# A helical minibinder at the surface of an RWP-RK protein

The starting design was a 71-residue minibinder set against an RWP-RK domain-containing protein from Rhynchospora.

Target sequence: MAPVLKNKKRTYAIRVSRSKRHTITSEHLSGKFHMPMAAASKSLAVSKSTLKLRCRELGILVWPYRKLSSLEKLIDIVVELAHPGFQFVVFKIKQEIEAIKMNPSLKIKDEIDCLRRAMYDLNYKKRRDGSRVAD

Starting binder sequence: MDGFAELLVRGKTPEAGVKLLKSIFKLMKQAGVSKEEQRAILESLIREVKASGKDKSAVIEEFRRQLRELQ

Folding the sequences together gives this model.
């Protein structure tokens, strides 16, 4: 076993990073979908270029962070409204999140997208007009 | 006080509110919500829309259509 030279840390780290690419599984990647790709590459100790290449090898053509983050925020808005009987909405959004984790290129269903746009507009107005909430 | 009813009536066009209501109804069906619960949710929403004081007859008519289909 050849000794590792400390003075070549940079070259060794690059070689280890490239070797580590093949150990990154689809499950490792899906566990990082809730962060930007840059943060995921840092968390996995590989370059963004290496991570993008590994994603392509595994059939992940789109990093879904923005879609998933948007849907998580939608859940928060729906929960905050606390309308009786609307638990089915949270359930359906959670199903969509899981579907996107399984297929990152999946577009958000039209009915969820419609709800998302309507609720984001309402939530934005409430935060801007916070002192004008009717009593 | 009913930020949700405002979603149904705030759109720039009546079609926006109707589309949102149809989307909510599709989600209810996809989630397997019982017909009794679907009726209760729809009746609650129409009460909130009427209480908003906004003239959204297209949305109210779509509510009525949905309720008739639950009969």
């Amino acid at each position: 076993m050849a000794p590792v030279l400390k003075n070549k840390k940079r070259t060794y780290a690059i070689r280890v990073s490239r070797s580590k690419r093949h150990t990154i599984t689809s499950e490792h990647l899906s566990g990082k979908f809730h962060m930007p790709m840059a943060a995921a590459s840092k968390s996995l100790a590989v370059s963004k270029s290496t991570l993008k290449l590994r994603c392509r090898e595994l059939g992940i053509l789109v990093w879904p962070y923005r879609k998933l983050s948007s849907l998580e925020k939608l859940i928060d808005i729906v929960v905050e409204l606390a309308h009786p009987g609307f638990q089915f909405v949270v359930f359906k959004i959670k199903q969509e999140i899981e579907a996107i984790k399984m297929n990152p290129s999946l577009k958000i269903k039209d009915e969820i997208d419609c709800l998302r746009r309507a609720m984001y507009d309402l939530n934005y107005k409430k935060r801007r007009d916070g002192s004008r909430v009717a009593d | 006080m009913d930020g949700f009813a405002e979603l149904l009536v705030r759109g720039k066009t009546p079609e926006a509110g109707v589309k949102l209501l149809k989307s909510i109804f599709k989600l209810m069906k996809q989630a397997g919500v019982s017909k009794e619960e679907q009726r209760a949710i729809l009746e609650s929403l129409i009460r909130e829309v009427k209480a908003s004081g906004k003239d959204k007859s297209a949305v109210i008519e779509e509510f009525r259509r949905q309720l008739r289909e639950l009969q």

Every structure and every statement about binding here came from computational prediction, not measurement.

The binder met a largely hydrophobic surface with a charged rim. From its first helix, Phe4 lay against target His83, Phe86 and Met119, and Leu7 against target Ala118, Met119 and Leu122. Its second helix placed Leu20 on target Cys114, Leu115 and Ala118, and Leu27 among target Phe88, Lys92, Glu111 and Ile112. From its third helix, Ile41 and Leu45 covered the target loop bearing His83, Gly85 and Phe86. Each mutant was made from, and compared with, the best design so far, called the baseline.

## The target loop around Gly85

With Ile41Lys in place, predicted binding rose sharply. The isoleucine had rested on target Gly85, Phe86 and Phe88. Lysine kept the contacts with Gly85 and Phe88 and added a hydrogen bond to the Gly85 backbone, as suits a hydrocarbon stem ending in a donor group.

The binder's N-terminus also engaged: Asp2 hydrogen-bonded to the backbone of target His83 and touched Phe86, while Gly3 formed a main-chain hydrogen bond with target Leu81. These additions may have mattered as much as the lysine itself, and apparently outweighed lost packing between binder Arg10 and target Asp121, and between binder Leu27 and target Phe88. This mutant became the baseline.

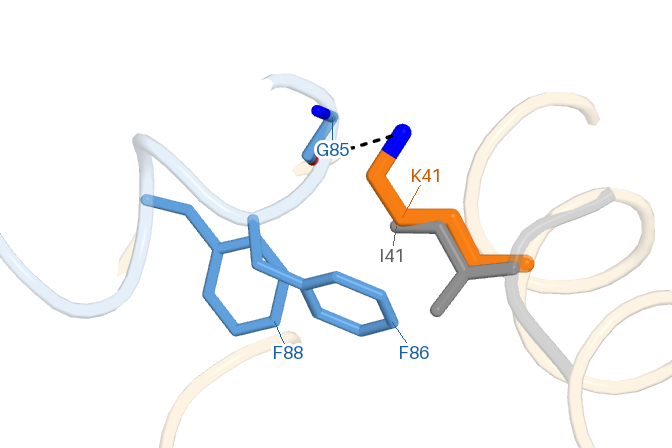
Ile41Lys beside target Gly85, Phe86 and Phe88, with the old side chain in gray, the new one in orange and target residues in blue. These views use one predicted model apiece and draw its polar contacts as dashes; only those that persist from model to model count as bonds in the text.

## The face of the second helix

Modeling suggested that, upon Asp2Ser, Glu6Lys, Leu27Arg and Ala31Gly together, the binder lost much of its affinity. The mutant could not be placed reliably, leaving only the old contacts as clues. Binder Asp2 had held the target loop, Glu6 had formed a salt bridge with target Lys126, and Leu27 and Ala31 had both touched target Lys92. New positive charges near those lysines could have been repelled, and glycine could have loosened the helix, but no single cause was isolated.

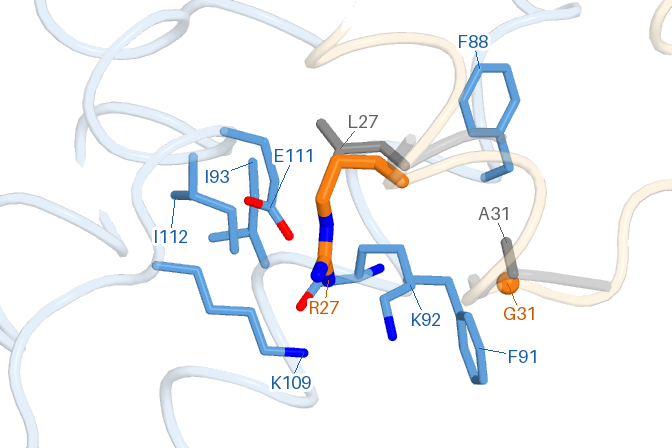
Leu27Arg and Ala31Gly laid onto the earlier design's pose, near target Phe88, Lys92, Glu111 and Ile112.

The Ile24Tyr mutation severely compromised predicted affinity. Isoleucine had only grazed target Phe88, whereas tyrosine pressed against both Phe86 and Phe88. Meanwhile, binder Asp2 and Gly3 lost their hydrogen bonds to the target backbone, and Asp2 left target Phe86. The larger ring may have gained its local packing by displacing the N-terminus.

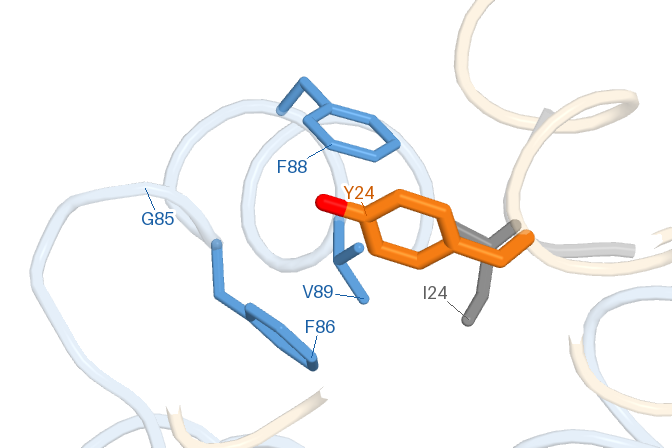
Ile24Tyr beside target Gly85, Phe86, Phe88 and Val89.

The computed effect of Ser23Arg on affinity was strongly detrimental. The small serine had fitted against target Glu111 and Cys114, and no dependable arrangement emerged with arginine. The contacts did not explain this, since a neighboring glutamate might have welcomed a positive charge. The baseline still carried Ile41Lys alone.

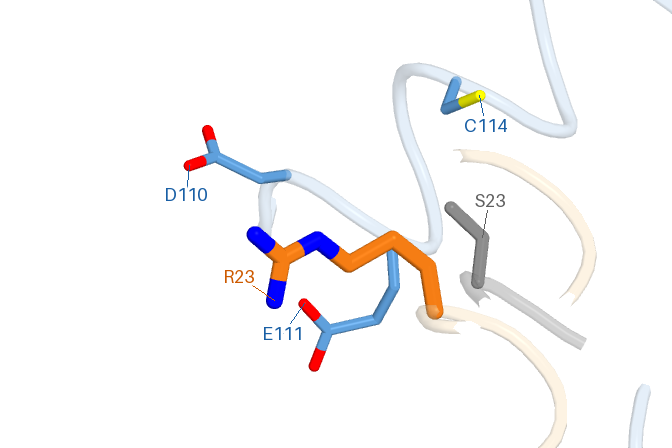
Ser23Arg laid onto the earlier design's pose, near target Asp110, Glu111 and Cys114.

## The first helix and target Leu122

The change Leu7Ala tightened the binder's predicted hold on the target. Leucine had lain against target Ala118, Met119 and Leu122, which alanine scarcely reached. Binder Lys41 gained contact with target Phe86, and binder Arg10 left target Leu122. Less bulk may have let the binder settle more comfortably, with alanine also favoring the helix. The mutation was carried forward.

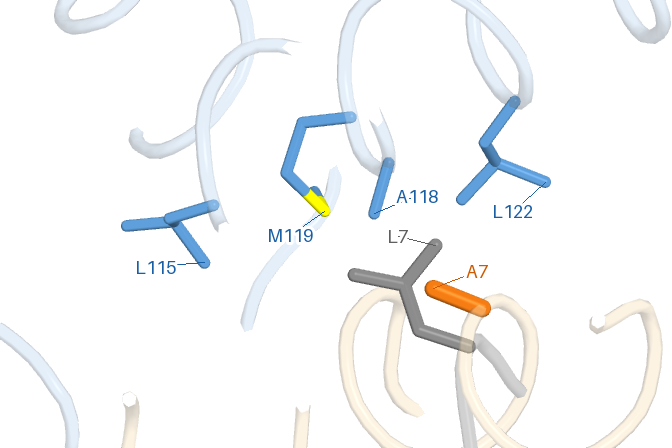
Leu7Ala facing target Leu115, Ala118, Met119 and Leu122.

With Glu6Leu in place, modeled binding stayed level. Leucine preserved the contact with target Leu122 but gave up the salt bridge to Lys126. That ion pair seemed to contribute little, as is common where water competes for both charges. The mutation was not kept.

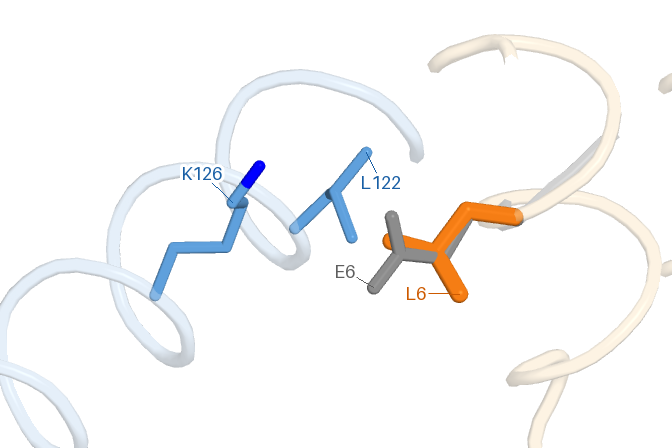
Glu6Leu beside target Leu122 and Lys126.

Modeling suggested that, upon Glu6Asp, the binder retained its affinity. The shorter acid maintained both the packing with target Leu122 and the bridge to Lys126, although binder Arg10 now approached that like-charged lysine. Position 6 thus appeared tolerant of different lengths, and the baseline kept its glutamate.

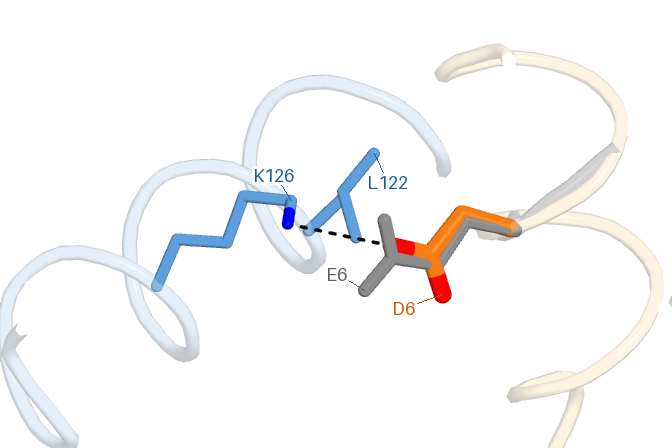
Glu6Asp beside target Leu122 and Lys126.

## The margins of the interface

The mutations Gly11Ala, Phe25Tyr, Gln30Glu and Lys41Ile together boosted predicted affinity. Binder positions 11, in a loop, and 25, in the second helix, had no lasting target contact before or after. Binder Gln30 had touched target Lys92 and hydrogen-bonded to Glu111. Glutamate instead formed salt bridges with target Lys92 and Lys109, at the price of lying near the negative Glu111.

Binder position 41 returned to isoleucine, losing its hold on target Gly85 but still covering Phe86 and Phe88. The N-terminal hydrogen bonds survived, so they did not require the lysine in this setting. Elsewhere, binder Leu27 reached target Leu115, while binder Arg10 lost a salt bridge with target Asp129 and neared Lys125. The new ion pairs were a plausible source of the gain, though no mutant tested them alone. All four mutations entered the baseline.

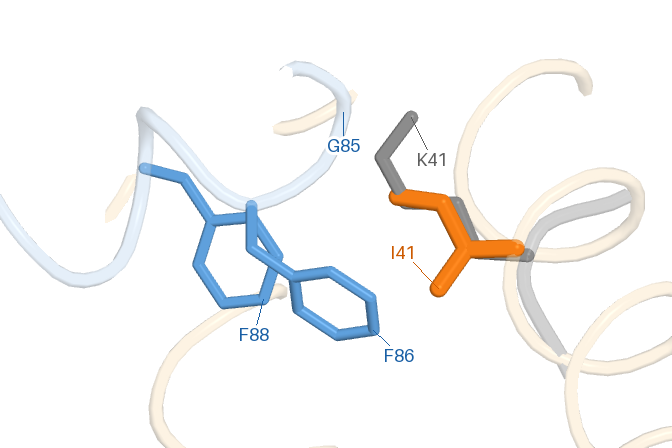
Lys41Ile beside target Gly85, Phe86 and Phe88.

For Ala16Glu, the expected effect on affinity was negligible. Neither residue made a persistent target contact from this site in the second helix, so the added charge presumably had little to act on. Alanine was retained.

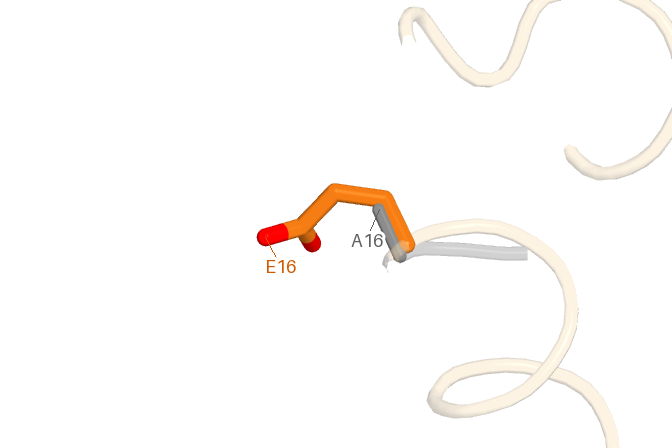
Ala16Glu, with no target residue close enough to be drawn.

The combination of Gly3Met, Ser23Tyr, Lys26Arg and Glu48His left the predicted hold far looser. At binder position 3, methionine touched target Leu81, Met119, Leu122 and Asn123, but glycine's main-chain hydrogen bond to Leu81 disappeared. Binder Tyr23 added target Asp110 to the serine's contacts, Arg26 preserved a salt bridge with target Glu111, and position 48 remained unengaged. Binder Ala31 gained target Phe91, while binder Leu27 lost target Ile112. Bulk at the formerly small positions 3 and 23 may have shifted the fit, but their effects could not be separated.

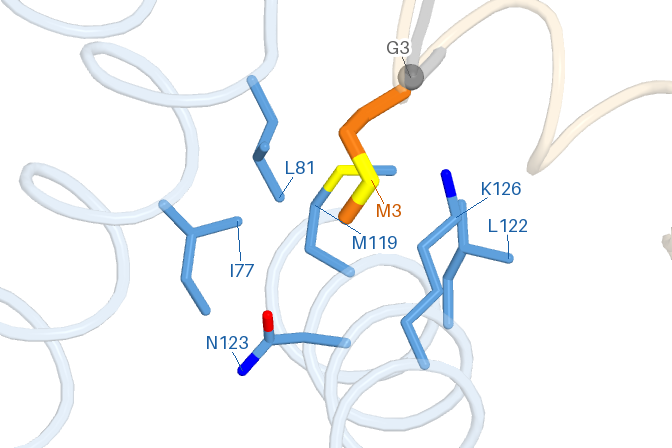
Gly3Met among target residues including Leu81, Met119, Leu122 and Asn123.

With only Lys26Arg in place, predicted binding held steady. Either basic side chain lay against target Glu111 and paired with its charge, which suggested that this mutation alone had not caused the preceding loss. The baseline was unchanged.

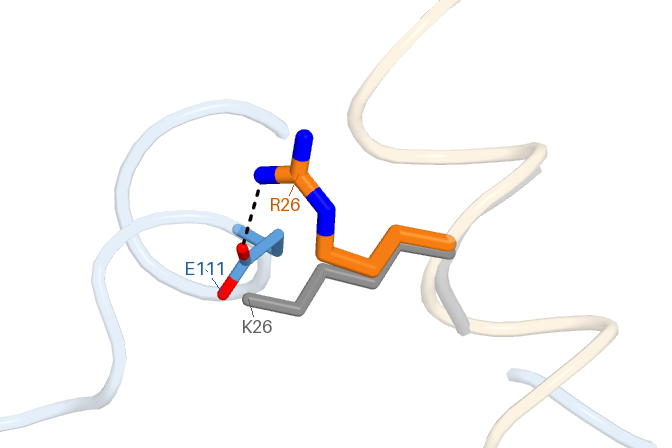
Lys26Arg beside target Glu111.

## The hydrophobic center and its surroundings

Modeling indicated that, upon Gly3Ile, Phe4Tyr, Leu20Met and Ser23Lys, the binder lost a great deal of affinity. Binder Ile3 kept the main-chain bond to target Leu81 and added side-chain packing around it. Binder Phe4 had nestled among target Val78, Ala82, Phe86, Val89, Leu115 and Met119; tyrosine lost Val89 and brought a hydroxyl to this nonpolar site. Binder Met20 kept target Leu115 but lost the leucine's contacts with Cys114 and Ala118, and binder Lys19 also left Cys114.

Binder Lys23 gained a salt bridge with target Asp110, which did not rescue the mutant. Poorer hydrophobic fit was a reasonable inference, though it could not be assigned to one mutation.

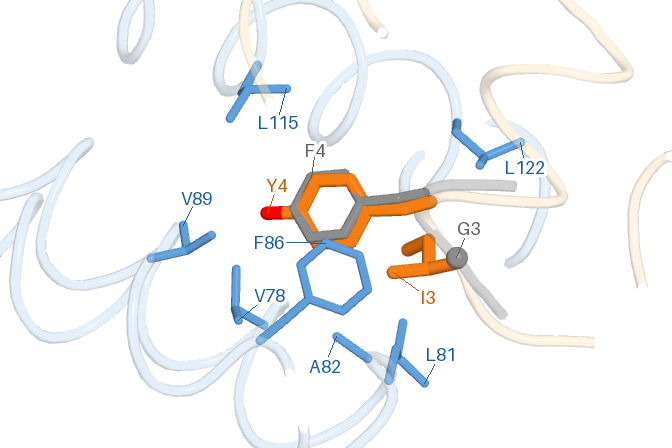
Phe4Tyr and Gly3Ile among target Val78, Leu81, Ala82, Phe86, Val89, Leu115 and Leu122.

The Met28Gln mutation spared predicted affinity. From the second helix, glutamine leaned on target Phe88 as methionine had, suggesting that a chain of similar length sufficed even with a polar tip. Methionine stayed in the baseline.

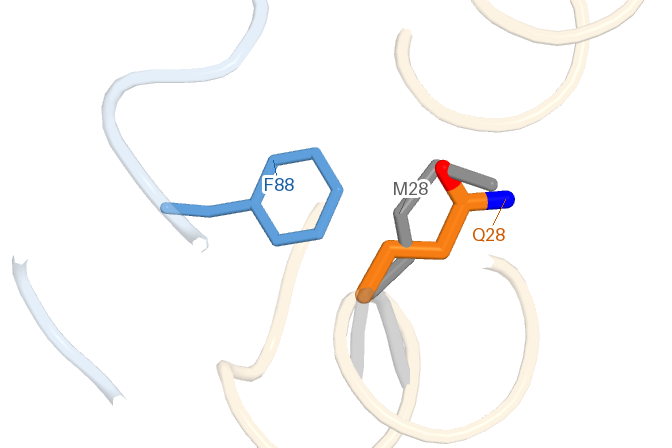
Met28Gln beside target Phe88.

The joint effect of Asp2Leu, Phe4Ser, Glu6Gln and Leu27Phe on computed affinity was highly detrimental. Binder Leu2 touched target His83 without the aspartate's hydrogen bond, Ser4 retained only target Phe86 from the ring's former pocket, and Gln6 lacked the bridge to target Lys126. Binder Phe27 added target Val89 to the leucine's partners, but its neighbors lost contacts: Ser23 with target Cys114, Glu30 with target Lys109, and Ala31 with target Lys92. The larger ring may have lifted the second helix while the N-terminal grip weakened, although neither effect was isolated.

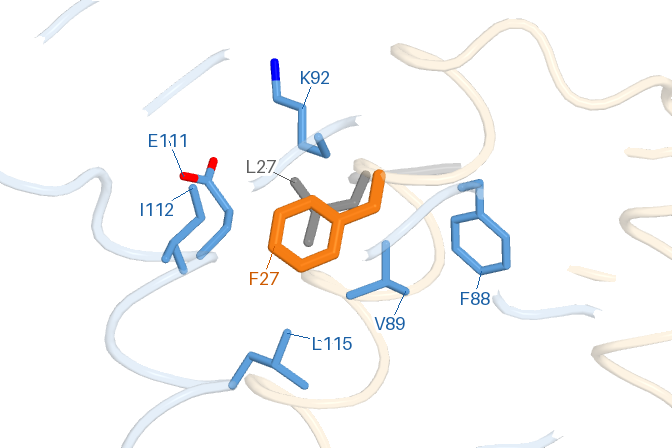
Leu27Phe among target Phe88, Val89, Lys92, Glu111, Ile112 and Leu115.

The change Ser23Met made the predicted hold neither tighter nor looser. Methionine touched target Glu111 and Cys114 as serine had. Binder Ile24 gained target Leu115, while binder Leu27 lost target Ile112 and binder Glu30 lost its bridge to target Lys109. Since a long neutral chain was tolerated, size alone was unlikely to explain the result with arginine. Serine was retained.

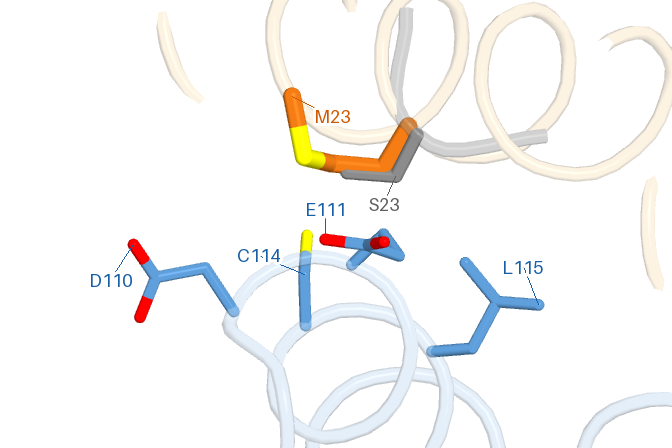
Ser23Met beside target Asp110, Glu111, Cys114 and Leu115.

With Phe4Pro in place, modeled binding remained about level. Proline kept only target Ala82 and Phe86 from the phenylalanine's pocket. Binder Asp2 shifted its packing from target Phe86 to Ala82, and binder Leu27 lost target Leu115. The contacts did not explain why so much packing could be spared, though proline often suits the start of a helix and may have compensated. The baseline kept phenylalanine.

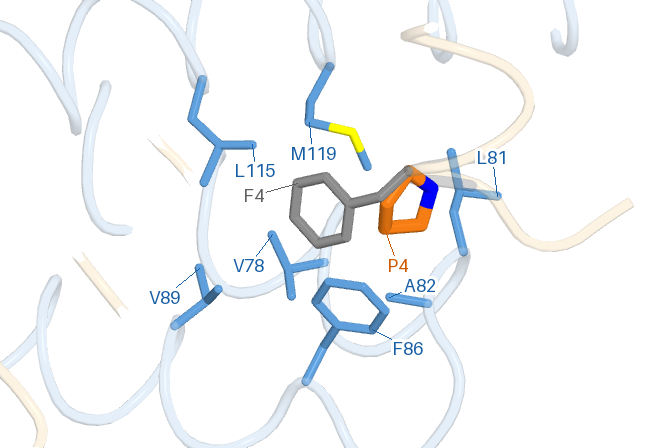
Phe4Pro facing target residues including Val78, Ala82, Phe86, Val89, Leu115 and Met119.

Modeling suggested that the binder also retained its affinity upon Glu48Gln. This third-helix glutamate had hydrogen-bonded to target His83 in the starting design, but had no stable target contact in the baseline, and glutamine made none either. The mutation was not adopted.

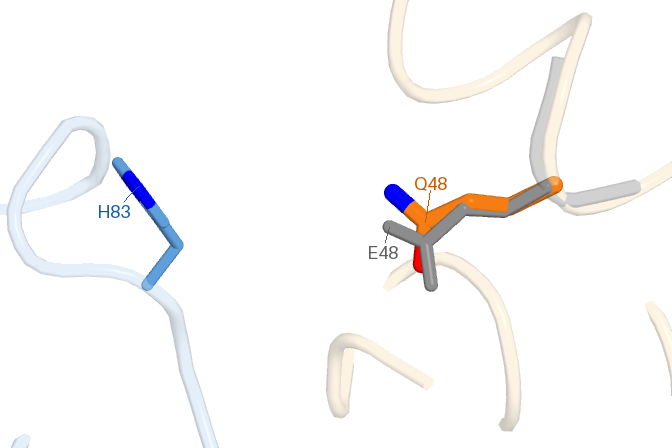
Glu48Gln near target His83.

## The interface as a whole

The best design carried Leu7Ala, Gly11Ala, Phe25Tyr and Gln30Glu, with position 41 back at isoleucine. It was predicted to bind far better than the start, through a confidently modeled interface.

Final binder sequence: MDGFAEALVRAKTPEAGVKLLKSIYKLMKEAGVSKEEQRAILESLIREVKASGKDKSAVIEEFRRQLRELQ

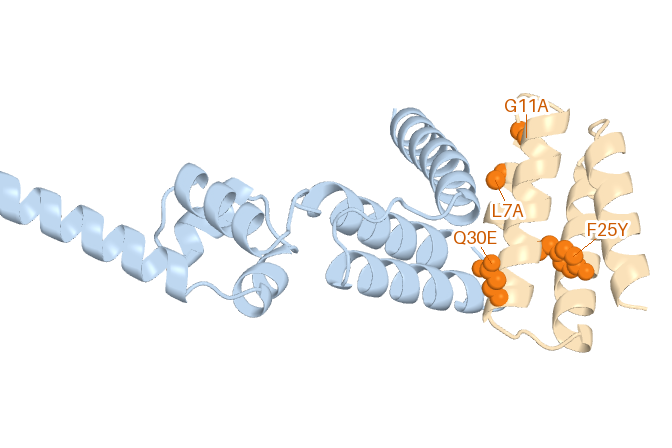
The final complex, with the target in pale blue, the binder in pale orange and side chains that differ from the start as orange spheres.

The predictions favored a hydrophobic center with binder Leu20 and Leu27 on the target helix around Leu115, and Ala31, Val33, Ile41 and Leu45 around target Phe86 and Phe88. Binder Phe4 filled the adjoining pocket, although proline served about as well, and lysine could also serve at position 41. At the edges, the favored design used Asp2 and Gly3 to hydrogen-bond to the target backbone, a basic residue at 26 to meet target Glu111, and an acid at 30 to meet target Lys92 and Lys109. Alanine was preferred to leucine at binder position 7, while positions 6, 16, 28 and 48 tolerated the single mutations tried.

The predictions argued most directly against tyrosine at binder position 24 and arginine at 23, where serine or methionine fitted. Bulky residues at 3, and arginine or phenylalanine at 27, were suspect only as parts of combined mutants. Overall, the models favored side chains that fitted closely while leaving the N-terminal hydrogen bonds and the seating of the second helix intact.